# An antibody Fv against a bacterial DPH-type MB domain protein

The target was a bacterial DPH-type MB domain-containing protein, possibly just one domain of it. Its site comprised a helix, a strand and a glutamate-rich loop near the C-terminus, placing hydrophobic side chains beside considerable negative charge.

Target sequence: MNIVYDSDLSDELKPSVEEVIKESITEPCSCGCDEIYVSIQDGNKIDVKCYDCGTSYFELEVEIEEEEIAT

Starting Fv: VH: EVQLVESGGGLVQPGGSLRLSCAASGYTFSKHYMNWVRQAPGKGLEWVGMINVKSGDTRYNQKFKDRFTISVDKSKNTLYLQMNSLRAEDTAVYYCARRKGRTIVGALAYWGQGTLVTVSS VL: DIQMTQSPSSLSASVGDRVTITCRASKTVYLFLAWYQQKPGKAPKLLIYSASSLQSGVPSRFSGSGSGTDFTLTISSLQPEDFATYYCQQYISGPRTFGQGTKVEIK

This is the structural model for those sequences.
């Protein structure tokens, strides 16, 4: 299963989003595609859909916490 | 080690206002979302909203957005819920809660003991 | 808003019984589903997260299953300390809604 990210989704979010998607989506789309397209709206709504047919799996409202800074 | 302690509940008349506090300890307060959840007597749990402590960004159950305001005082490690225009249906135990860390969404793993708000004439 | 509906509203069971509680979402929440236990006068306690993952310190007799819209909490052998109300909760989007609760009474 491959995940294609929209260019507006920050590189910092990708590992966490990938982990959630791989846990949540374990089978190909009913159209047979195993590629997933991920986009972000309004800075906090991640849309996860089939790359080929565009059928949405879910929209996740993320809780983005600030990057930790060394003390 | 995470501890959350609510306070400020009590008896208030309809139309009144009340501010609840939640003292947080045992973790880095500014790095997490904090949540308010309420429970009317004999009823289920109802999510009120949450705040990103660092940025101050809030999200509300739209049912409450016009009357309730979530805020923080980072210097006191304290979460607040300001409740205005209170109604009898706002009678509930109010909990503060924090989700499991290190994910982009999560279940509420840490809860305070709750504080009771009674709205009655 | 995503509605969460639990079934049954209450049940009575004997110590040692297998208890099953169901939760249905009005639209898919995938694996973003939690189960909580609440005893009278106490705060809720997280039991299960991500539909089937056991929270640290929770006895292994508790298990969660399901994905999408239909979820089940199972207590494999009911103990006297399991008298409580159980809630499901979705945390995928919007207001993080809870089910109405299931009260478990021990005979």
């Amino acid at each position: 299963m491959n995940i294609v990210y929209d260019s507006d989704l920050s590189d910092e979010l990708k590992p966490s989003v990938e982990e959630v998607i791989k846990e949540s989506i374990t089978e190909p789309c009913s159209c047979g595609c195993d590629e997933i397209y991920v986009s972000i709206q309004d800075g906090n709504k991640i849309d996860v859909k089939c790359y080929d047919c565009g059928t949405s799996y879910f929209e996740l409202e993320v809780e983005i916490e600030e990057e930790e800074i060394a003390t | 080690e995470v501890q959350l302690v609510e306070s400020g509940g009590g008896l208030v008349q309809p139309g009144g206002s009340l501010r609840l506090s939640c003292a947080a300890s045992g973790y880095t307060f500014s790095k997490h979302y904090m949540n308010w959840v309420r429970q009317a007597p004999g009823k289920g749990l109802e999510w009120v909203g949450m705040i990103n402590v660092k940025s101050g960004d809030t999200r509300y159950n739209q049912k409450f957005k016009d009357r309730f305001t979530i805020s923080v005082d980072k210097s006191k490690n304290t979460l607040y819920l300001q409740m205005n225009s209170l109604r009898a249906e706002d009678t509930a135990v109010y909990y503060c809660a924090r989700r499991k860390g290190r994910t982009i969404v999560g279940a509420l793993a840490y809860w305070g003991q709750g504080t009771l708000v009674t709205v009655s004439s | 808003d995503i509605q969460m509906t639990q079934s049954p509203s209450s049940l009575s069971a004997s110590v040692g019984d297998r208890v099953t509680i169901t939760c249905r979402a009005s639209k898919t929440v995938y694996l973003f589903l939690a189960w909580y236990q609440q005893k009278p006068g106490k705060a809720p306690k997280l039991l299960i997260y991500s539909a089937s993952s056991l929270q640290s310190g929770v006895p292994s007799r508790f298990s969660g299953s399901g994905s999408g819209t239909d979820f089940t909490l199972t207590i494999s052998s009911l103990q006297p300390e399991d008298f409580a109300t159980y809630y499901c909760q979705q945390y995928i989007s919007g207001p993080r809604t809870f089910g109405q609760g299931t009260k478990v009474e021990i005979k």

All structures and binding effects described here were computed, and none was measured. H: and L: mark the antibody's heavy and light chains, each numbered sequentially, while unprefixed residues belong to the target.

In the starting model, H:Ile104, H:Val105 and L:Phe32 covered a hydrophobic patch that included Val20 and Leu60. H:Tyr33 lay along Glu63 to Glu65, and H:Arg99 and L:Arg96 formed salt bridges with nearby glutamates. This design was the first lead.

## 1. H:101 and H:105

Changing H:glycine 101 to proline and H:valine 105 to leucine gave a large predicted gain. The longer leucine packed against Val62 and Glu63, whereas valine had rested on Leu60. Proline only grazed Glu65, but may have stiffened the CDR-H3 loop, and H:His32 gained a hydrogen bond to Glu65. Both changes were carried forward as the current lead.

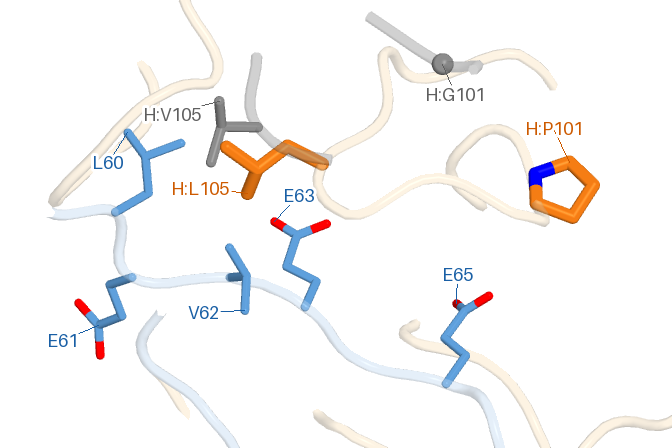
H:valine 105 to leucine and H:glycine 101 to proline near Val62, Glu63 and Glu65, with old side chains gray, new ones orange and target residues blue. Here and below, any dashes link polar atoms that lie close in one sampled model; the text follows the consensus of the predictions, so the two can differ.

## 2. H:99 and L:53

With H:arginine 99 to tyrosine and L:serine 53 to leucine, the variant scored far below the current lead. It could not be placed reliably on the target. Arginine had formed salt bridges with Glu63 and Glu65, which neutral tyrosine cannot do, while serine had merely brushed Glu19. The lost charge was the likelier cause.

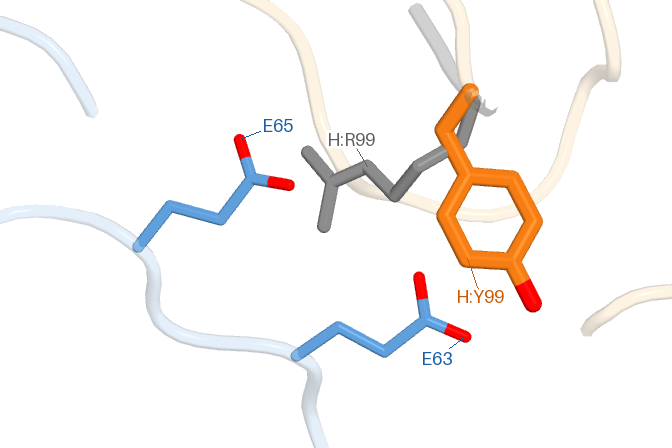
H:arginine 99 to tyrosine beside Glu63 and Glu65, with the variant superimposed on the earlier pose.

## 3. L:31 and L:50

The modelled interaction got weaker with L:leucine 31 to tyrosine and L:serine 50 to asparagine. Tyrosine added a hydrogen bond to Glu23 but gave up leucine's packing on Glu19, and asparagine found no stable partner. Elsewhere, H:Arg59 lost its salt bridge with Glu61, perhaps outweighing the new bond.

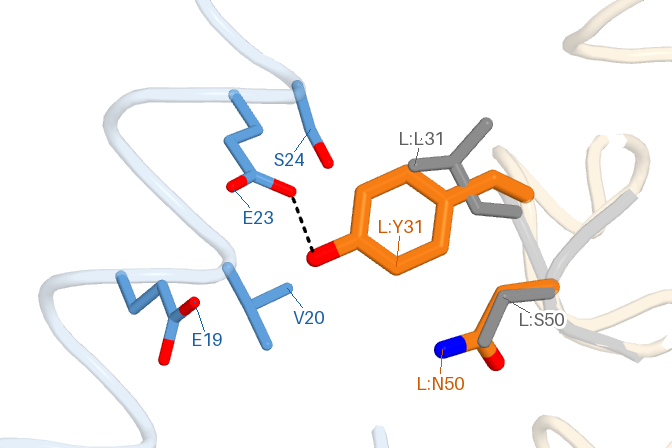
L:leucine 31 to tyrosine and L:serine 50 to asparagine near Glu19 and Glu23, with the old binder superimposed on the new pose.

## 4. H:104, L:30, L:53 and L:96

Together, H:isoleucine 104 to leucine, L:tyrosine 30 to leucine, L:serine 53 to lysine and L:arginine 96 to lysine were computed to be favorable. L:Lys53 turned a glancing contact with Glu19 into a salt bridge, a plausible source of the gain, and L:Lys96 preserved the bridge to Glu63.

H:Leu104 packed on Ser16, Val17 and Val62, leaving Leu13 and Ile46 but keeping the backbone hydrogen bond with Glu63. L:Leu30 retained only Phe58 from tyrosine's contacts. This variant became the current lead.

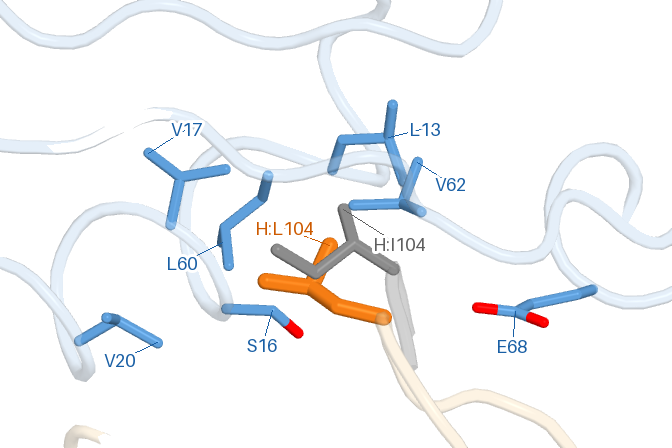
H:isoleucine 104 to leucine among Leu13, Ser16, Val17 and Val62.

## 5. H:32, H:105 and L:30

A large predicted loss followed H:histidine 32 to asparagine, H:leucine 105 to threonine and L:leucine 30 to tyrosine. Tyrosine reached Ser24 and Tyr57, and threonine hydrogen-bonded to Glu63 but left Val62. Asparagine lost histidine's hydrogen bonds to Glu65 and Glu67, and H:Tyr33 also released Glu65, suggesting a loosened hold on the acidic loop.

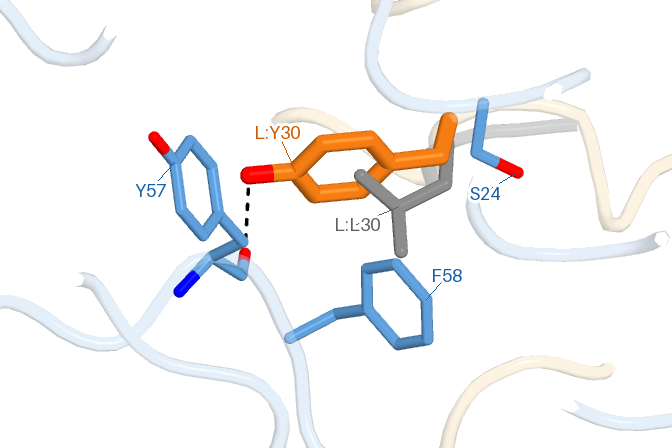
L:leucine 30 to tyrosine near Ser24, Tyr57 and Phe58, with the old binder overlaid on the new pose.

## 6. H:59 and H:105

The modelled interface deteriorated with H:arginine 59 to tyrosine and H:leucine 105 to arginine. The new arginine paired with Glu63 but abandoned leucine's packing on Val62, and tyrosine could not maintain the salt bridge to Glu61. Even on this acidic surface, the new ion pair apparently did not repay those losses.

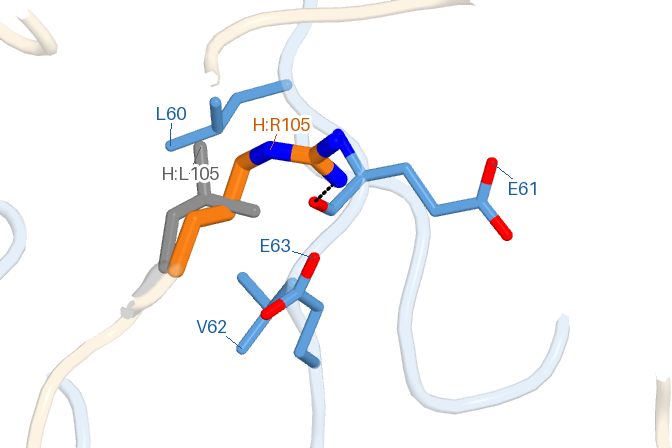
H:leucine 105 to arginine beside Glu61, Val62 and Glu63.

## 7. H:28, H:32, H:54 and H:105

Combining H:threonine 28 to histidine, H:histidine 32 to arginine, H:lysine 54 to histidine and H:leucine 105 to glycine was computed to be strongly unfavorable. H:Arg32 formed a salt bridge with Glu67, but threonine's hydrogen bond to Glu67 and lysine's bridge to Glu66 vanished. Glycine had no side chain to pack on Val62, and H:Leu104 and H:Gly106 lost their backbone bonds to Glu63.

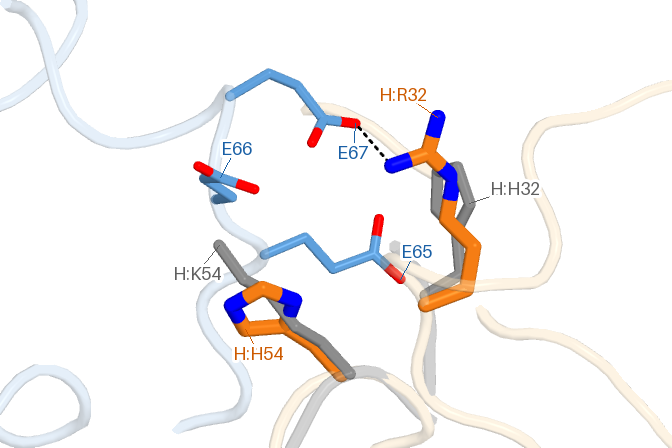
H:histidine 32 to arginine and H:lysine 54 to histidine near Glu65, Glu66 and Glu67, with the old binder overlaid on the new pose.

## 8. L:31, L:32 and L:92

The variant with L:leucine 31 to valine, L:phenylalanine 32 to proline and L:isoleucine 92 to leucine scored far below the current lead. Its position on the target was uncertain. The original residues had together covered Val20, Glu23 and Leu60. Proline may have been especially disruptive, since it removes the aromatic ring and constrains the backbone.

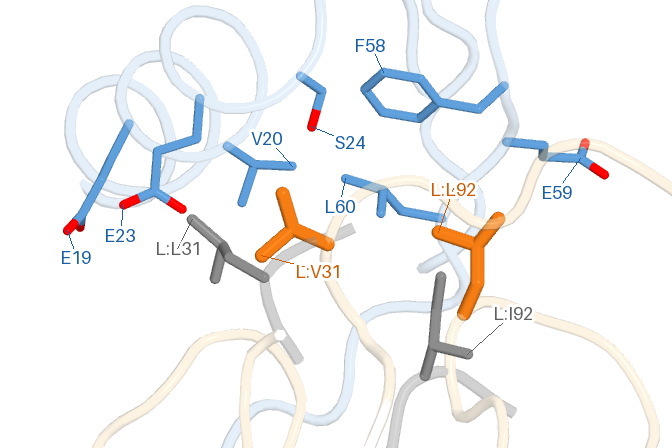
L:leucine 31 to valine and L:isoleucine 92 to leucine near Val20, Glu23 and Leu60.

## 9. H:103 and H:105

Changing H:threonine 103 to arginine and H:leucine 105 to asparagine brought a predicted loss. At H:103, a backbone bond to Glu65 replaced one to Glu68, with no salt bridge. Asparagine kept leucine's neighbors and bonded to the backbone of Glu61 and Glu63, but H:Leu104 lost both Val17 and its Glu63 bond. Burying a polar amide may also have cost more than it returned.

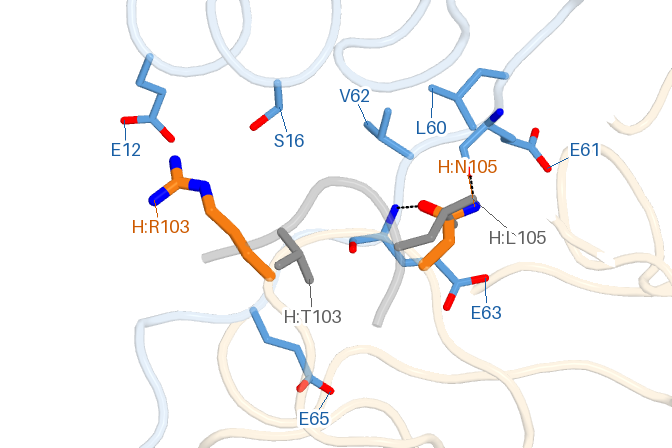
H:leucine 105 to asparagine and H:threonine 103 to arginine near Glu61, Val62, Glu63 and Glu65.

## 10. H:32, H:57, H:102 and H:103

The modelled interaction weakened with H:histidine 32 to tyrosine, H:aspartate 57 to serine, H:arginine 102 to glycine and H:threonine 103 to aspartate. Tyrosine packed on Glu68 instead of bonding to Glu65 and Glu67, and H:Tyr33 lost Glu65 too. Glycine touched Glu68 through a backbone bond, aspartate only skimmed Ile64, and H:57 remained unengaged. Making CDR-H3 more negative probably suited the acidic loop poorly.

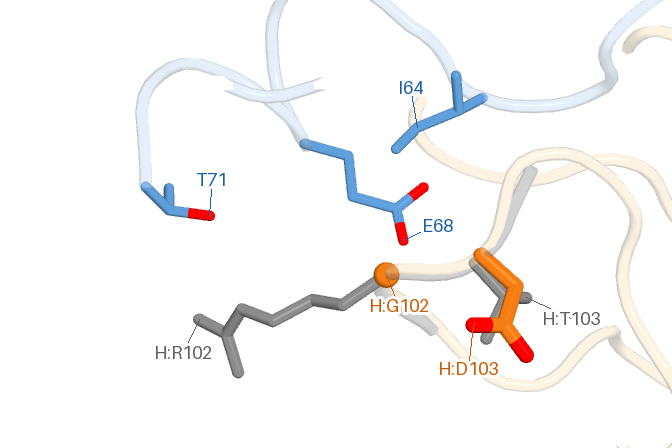
H:arginine 102 to glycine and H:threonine 103 to aspartate near Ile64 and Glu68.

## 11. H:33 and H:102

With H:tyrosine 33 to isoleucine and H:arginine 102 to serine, the modelled interface deteriorated sharply. Isoleucine kept tyrosine's contacts with Glu63 and Glu65, so these do not explain the drop. Serine gave up a positive charge and most of the contact with Glu68, while H:His32 lost Glu65, and either may have contributed.

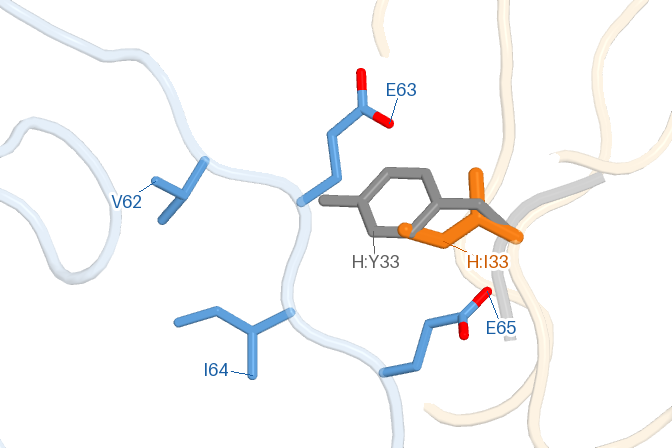
H:tyrosine 33 to isoleucine alongside Glu63, Ile64 and Glu65.

## 12. H:105 and H:106

The pairing of H:leucine 105 to isoleucine and H:glycine 106 to tyrosine produced a large predicted loss. Tyrosine took over the packing on Val62 and Glu63, isoleucine disengaged, and H:Leu104 lost its backbone bond to Glu63. A bulky ring in place of glycine may have displaced the loop tip.

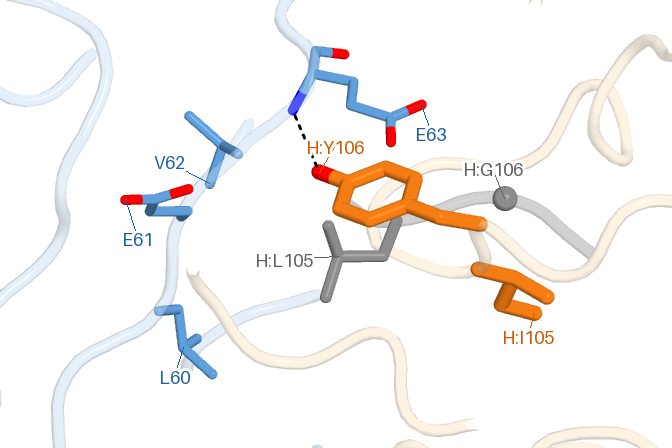
H:glycine 106 to tyrosine and H:leucine 105 to isoleucine beside Val62 and Glu63.

## 13. H:32, H:33 and H:105

Changing H:histidine 32 to asparagine, H:tyrosine 33 to glutamate and H:leucine 105 to lysine was computed to be highly unfavorable. No dependable binding geometry emerged. Glutamate would face like charges where tyrosine had packed on Glu63 and Glu65, asparagine would disturb histidine's hydrogen bonds, and lysine would bring charge against Val62.

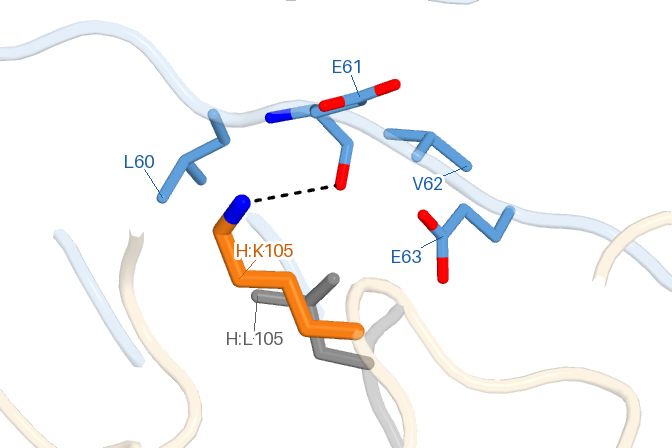
H:leucine 105 to lysine near Glu61, Val62 and Glu63.

## 14. H:33, H:52 and L:30

A variant carrying H:tyrosine 33 to lysine, H:asparagine 52 to aspartate and L:leucine 30 to tyrosine scored far below the current lead. The model could not settle on a complex. Lysine matched the loop's need for countercharge but lacked tyrosine's flat packing surface, and aspartate added negative charge where asparagine had brushed Ile64. Tyrosine had been tolerated at L:30 in earlier leads, making it a less likely cause.

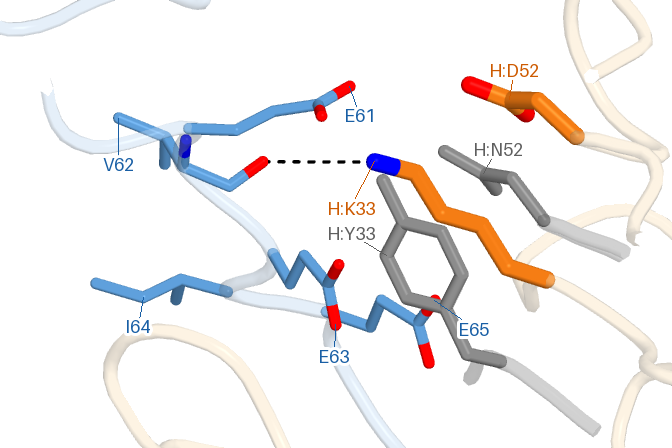
H:tyrosine 33 to lysine and H:asparagine 52 to aspartate near Glu63, Ile64 and Glu65.

## 15. H:33, H:105, L:32 and L:96

The modelled interaction got much weaker with H:tyrosine 33 to asparagine, H:leucine 105 to phenylalanine, L:phenylalanine 32 to methionine and L:lysine 96 to arginine. Again the placement was unreliable. Arginine had previously paired with Glu63, so the likelier problem was reshaping the side chains that packed on Glu65, Val62 and Leu60 all at once.

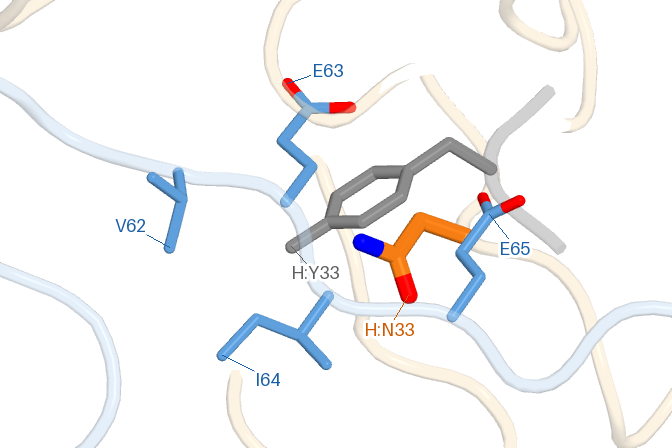
H:tyrosine 33 to asparagine beside Glu63 and Glu65.

## 16. H:31, H:59 and L:32

A large predicted loss came with H:lysine 31 to leucine, H:arginine 59 to alanine and L:phenylalanine 32 to tyrosine. Leucine still packed on Glu67, and tyrosine on Val20 and Leu60. However, alanine removed the Glu61 salt bridge, and the binder shed two positive charges, probably reducing its attraction to the acidic surface.

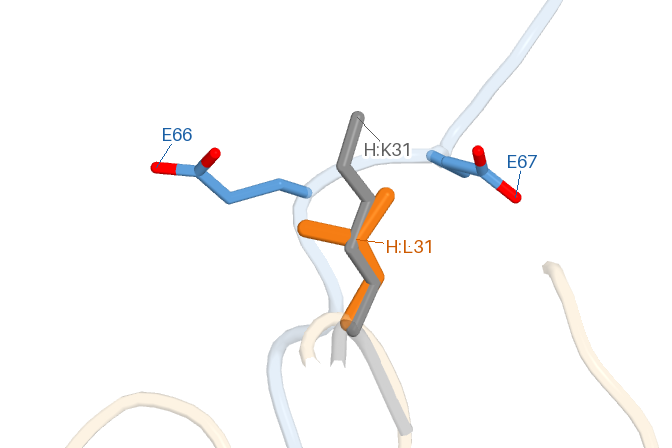
H:lysine 31 to leucine near Glu66 and Glu67.

## 17. H:33 and L:30

The changes H:tyrosine 33 to asparagine and L:leucine 30 to valine made the modelled interface much poorer. Valine still packed on Phe58. The small asparagine held Glu65 but no longer covered Glu63, and H:His32 lost its packing on Glu65, suggesting that the aromatic ring had supported this region.

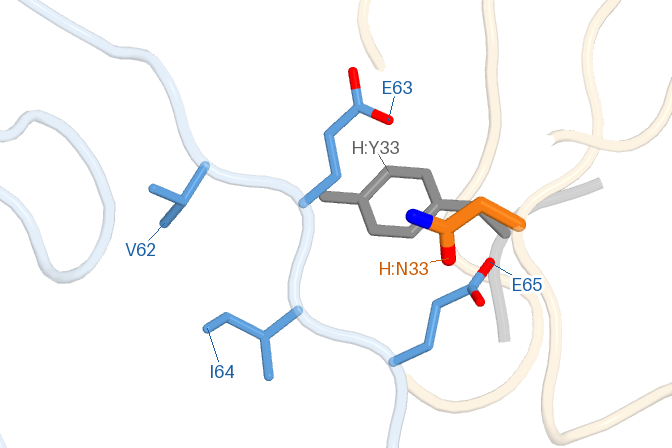
H:tyrosine 33 to asparagine along the stretch from Val62 to Glu65.

## 18. L:31, L:92 and L:94

With L:leucine 31 to isoleucine, L:isoleucine 92 to valine and L:glycine 94 to tyrosine, the modelled interaction got stronger. Isoleucine preserved the packing on Val20 and Glu23, while valine drew back from Leu60. Tyrosine hydrogen-bonded to Glu63 where glycine had made no lasting contact, plausibly offsetting the lost H:Gly106 bond to that residue. All three changes were kept.

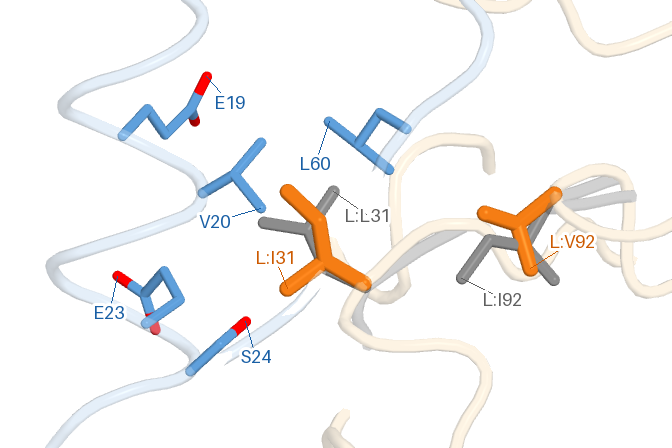
L:leucine 31 to isoleucine and L:isoleucine 92 to valine near Val20, Glu23 and Leu60.

## What the predictions favored

The best design combined the changes of variants 1, 4 and 18. It scored far above the start, with a confidently modelled interface.

Final Fv: VH: EVQLVESGGGLVQPGGSLRLSCAASGYTFSKHYMNWVRQAPGKGLEWVGMINVKSGDTRYNQKFKDRFTISVDKSKNTLYLQMNSLRAEDTAVYYCARRKPRTLLGALAYWGQGTLVTVSS VL: DIQMTQSPSSLSASVGDRVTITCRASKTVLIFLAWYQQKPGKAPKLLIYSASKLQSGVPSRFSGSGSGTDFTLTISSLQPEDFATYYCQQYVSYPKTFGQGTKVEIK

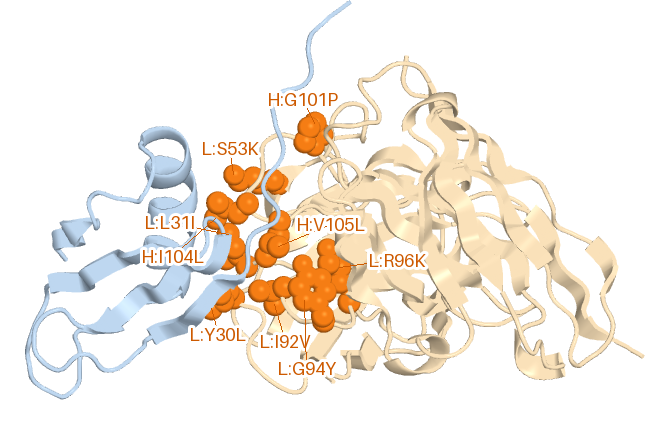
The final complex, with the target pale blue, the binder pale orange and side chains differing from the start as orange spheres.

No change was tested alone, so individual preferences remained inferences. The predictions favored hydrophobic cover for Val17, Val20, Phe58, Leu60 and Val62, supplied by leucines at H:104 and H:105 and by L:Leu30, L:Ile31 and L:Phe32.

Around that patch they favored positive charge: H:Arg99 and L:Lys96 at Glu63, H:Arg59 at Glu61, H:Lys31 and H:Lys54 at Glu66, and L:Lys53 at Glu19. Rings served the acidic loop as well, with H:His32 and H:Tyr33 holding Glu65 and L:Tyr94 bonding to Glu63.

Every variant that replaced H:His32, H:Tyr33, H:Leu105 or L:Phe32 scored below its lead. The predictions also argued against removing paired positive charges, adding acids near the glutamate loop, crowding H:Gly106, or trading established hydrophobic packing for extra polar bonds.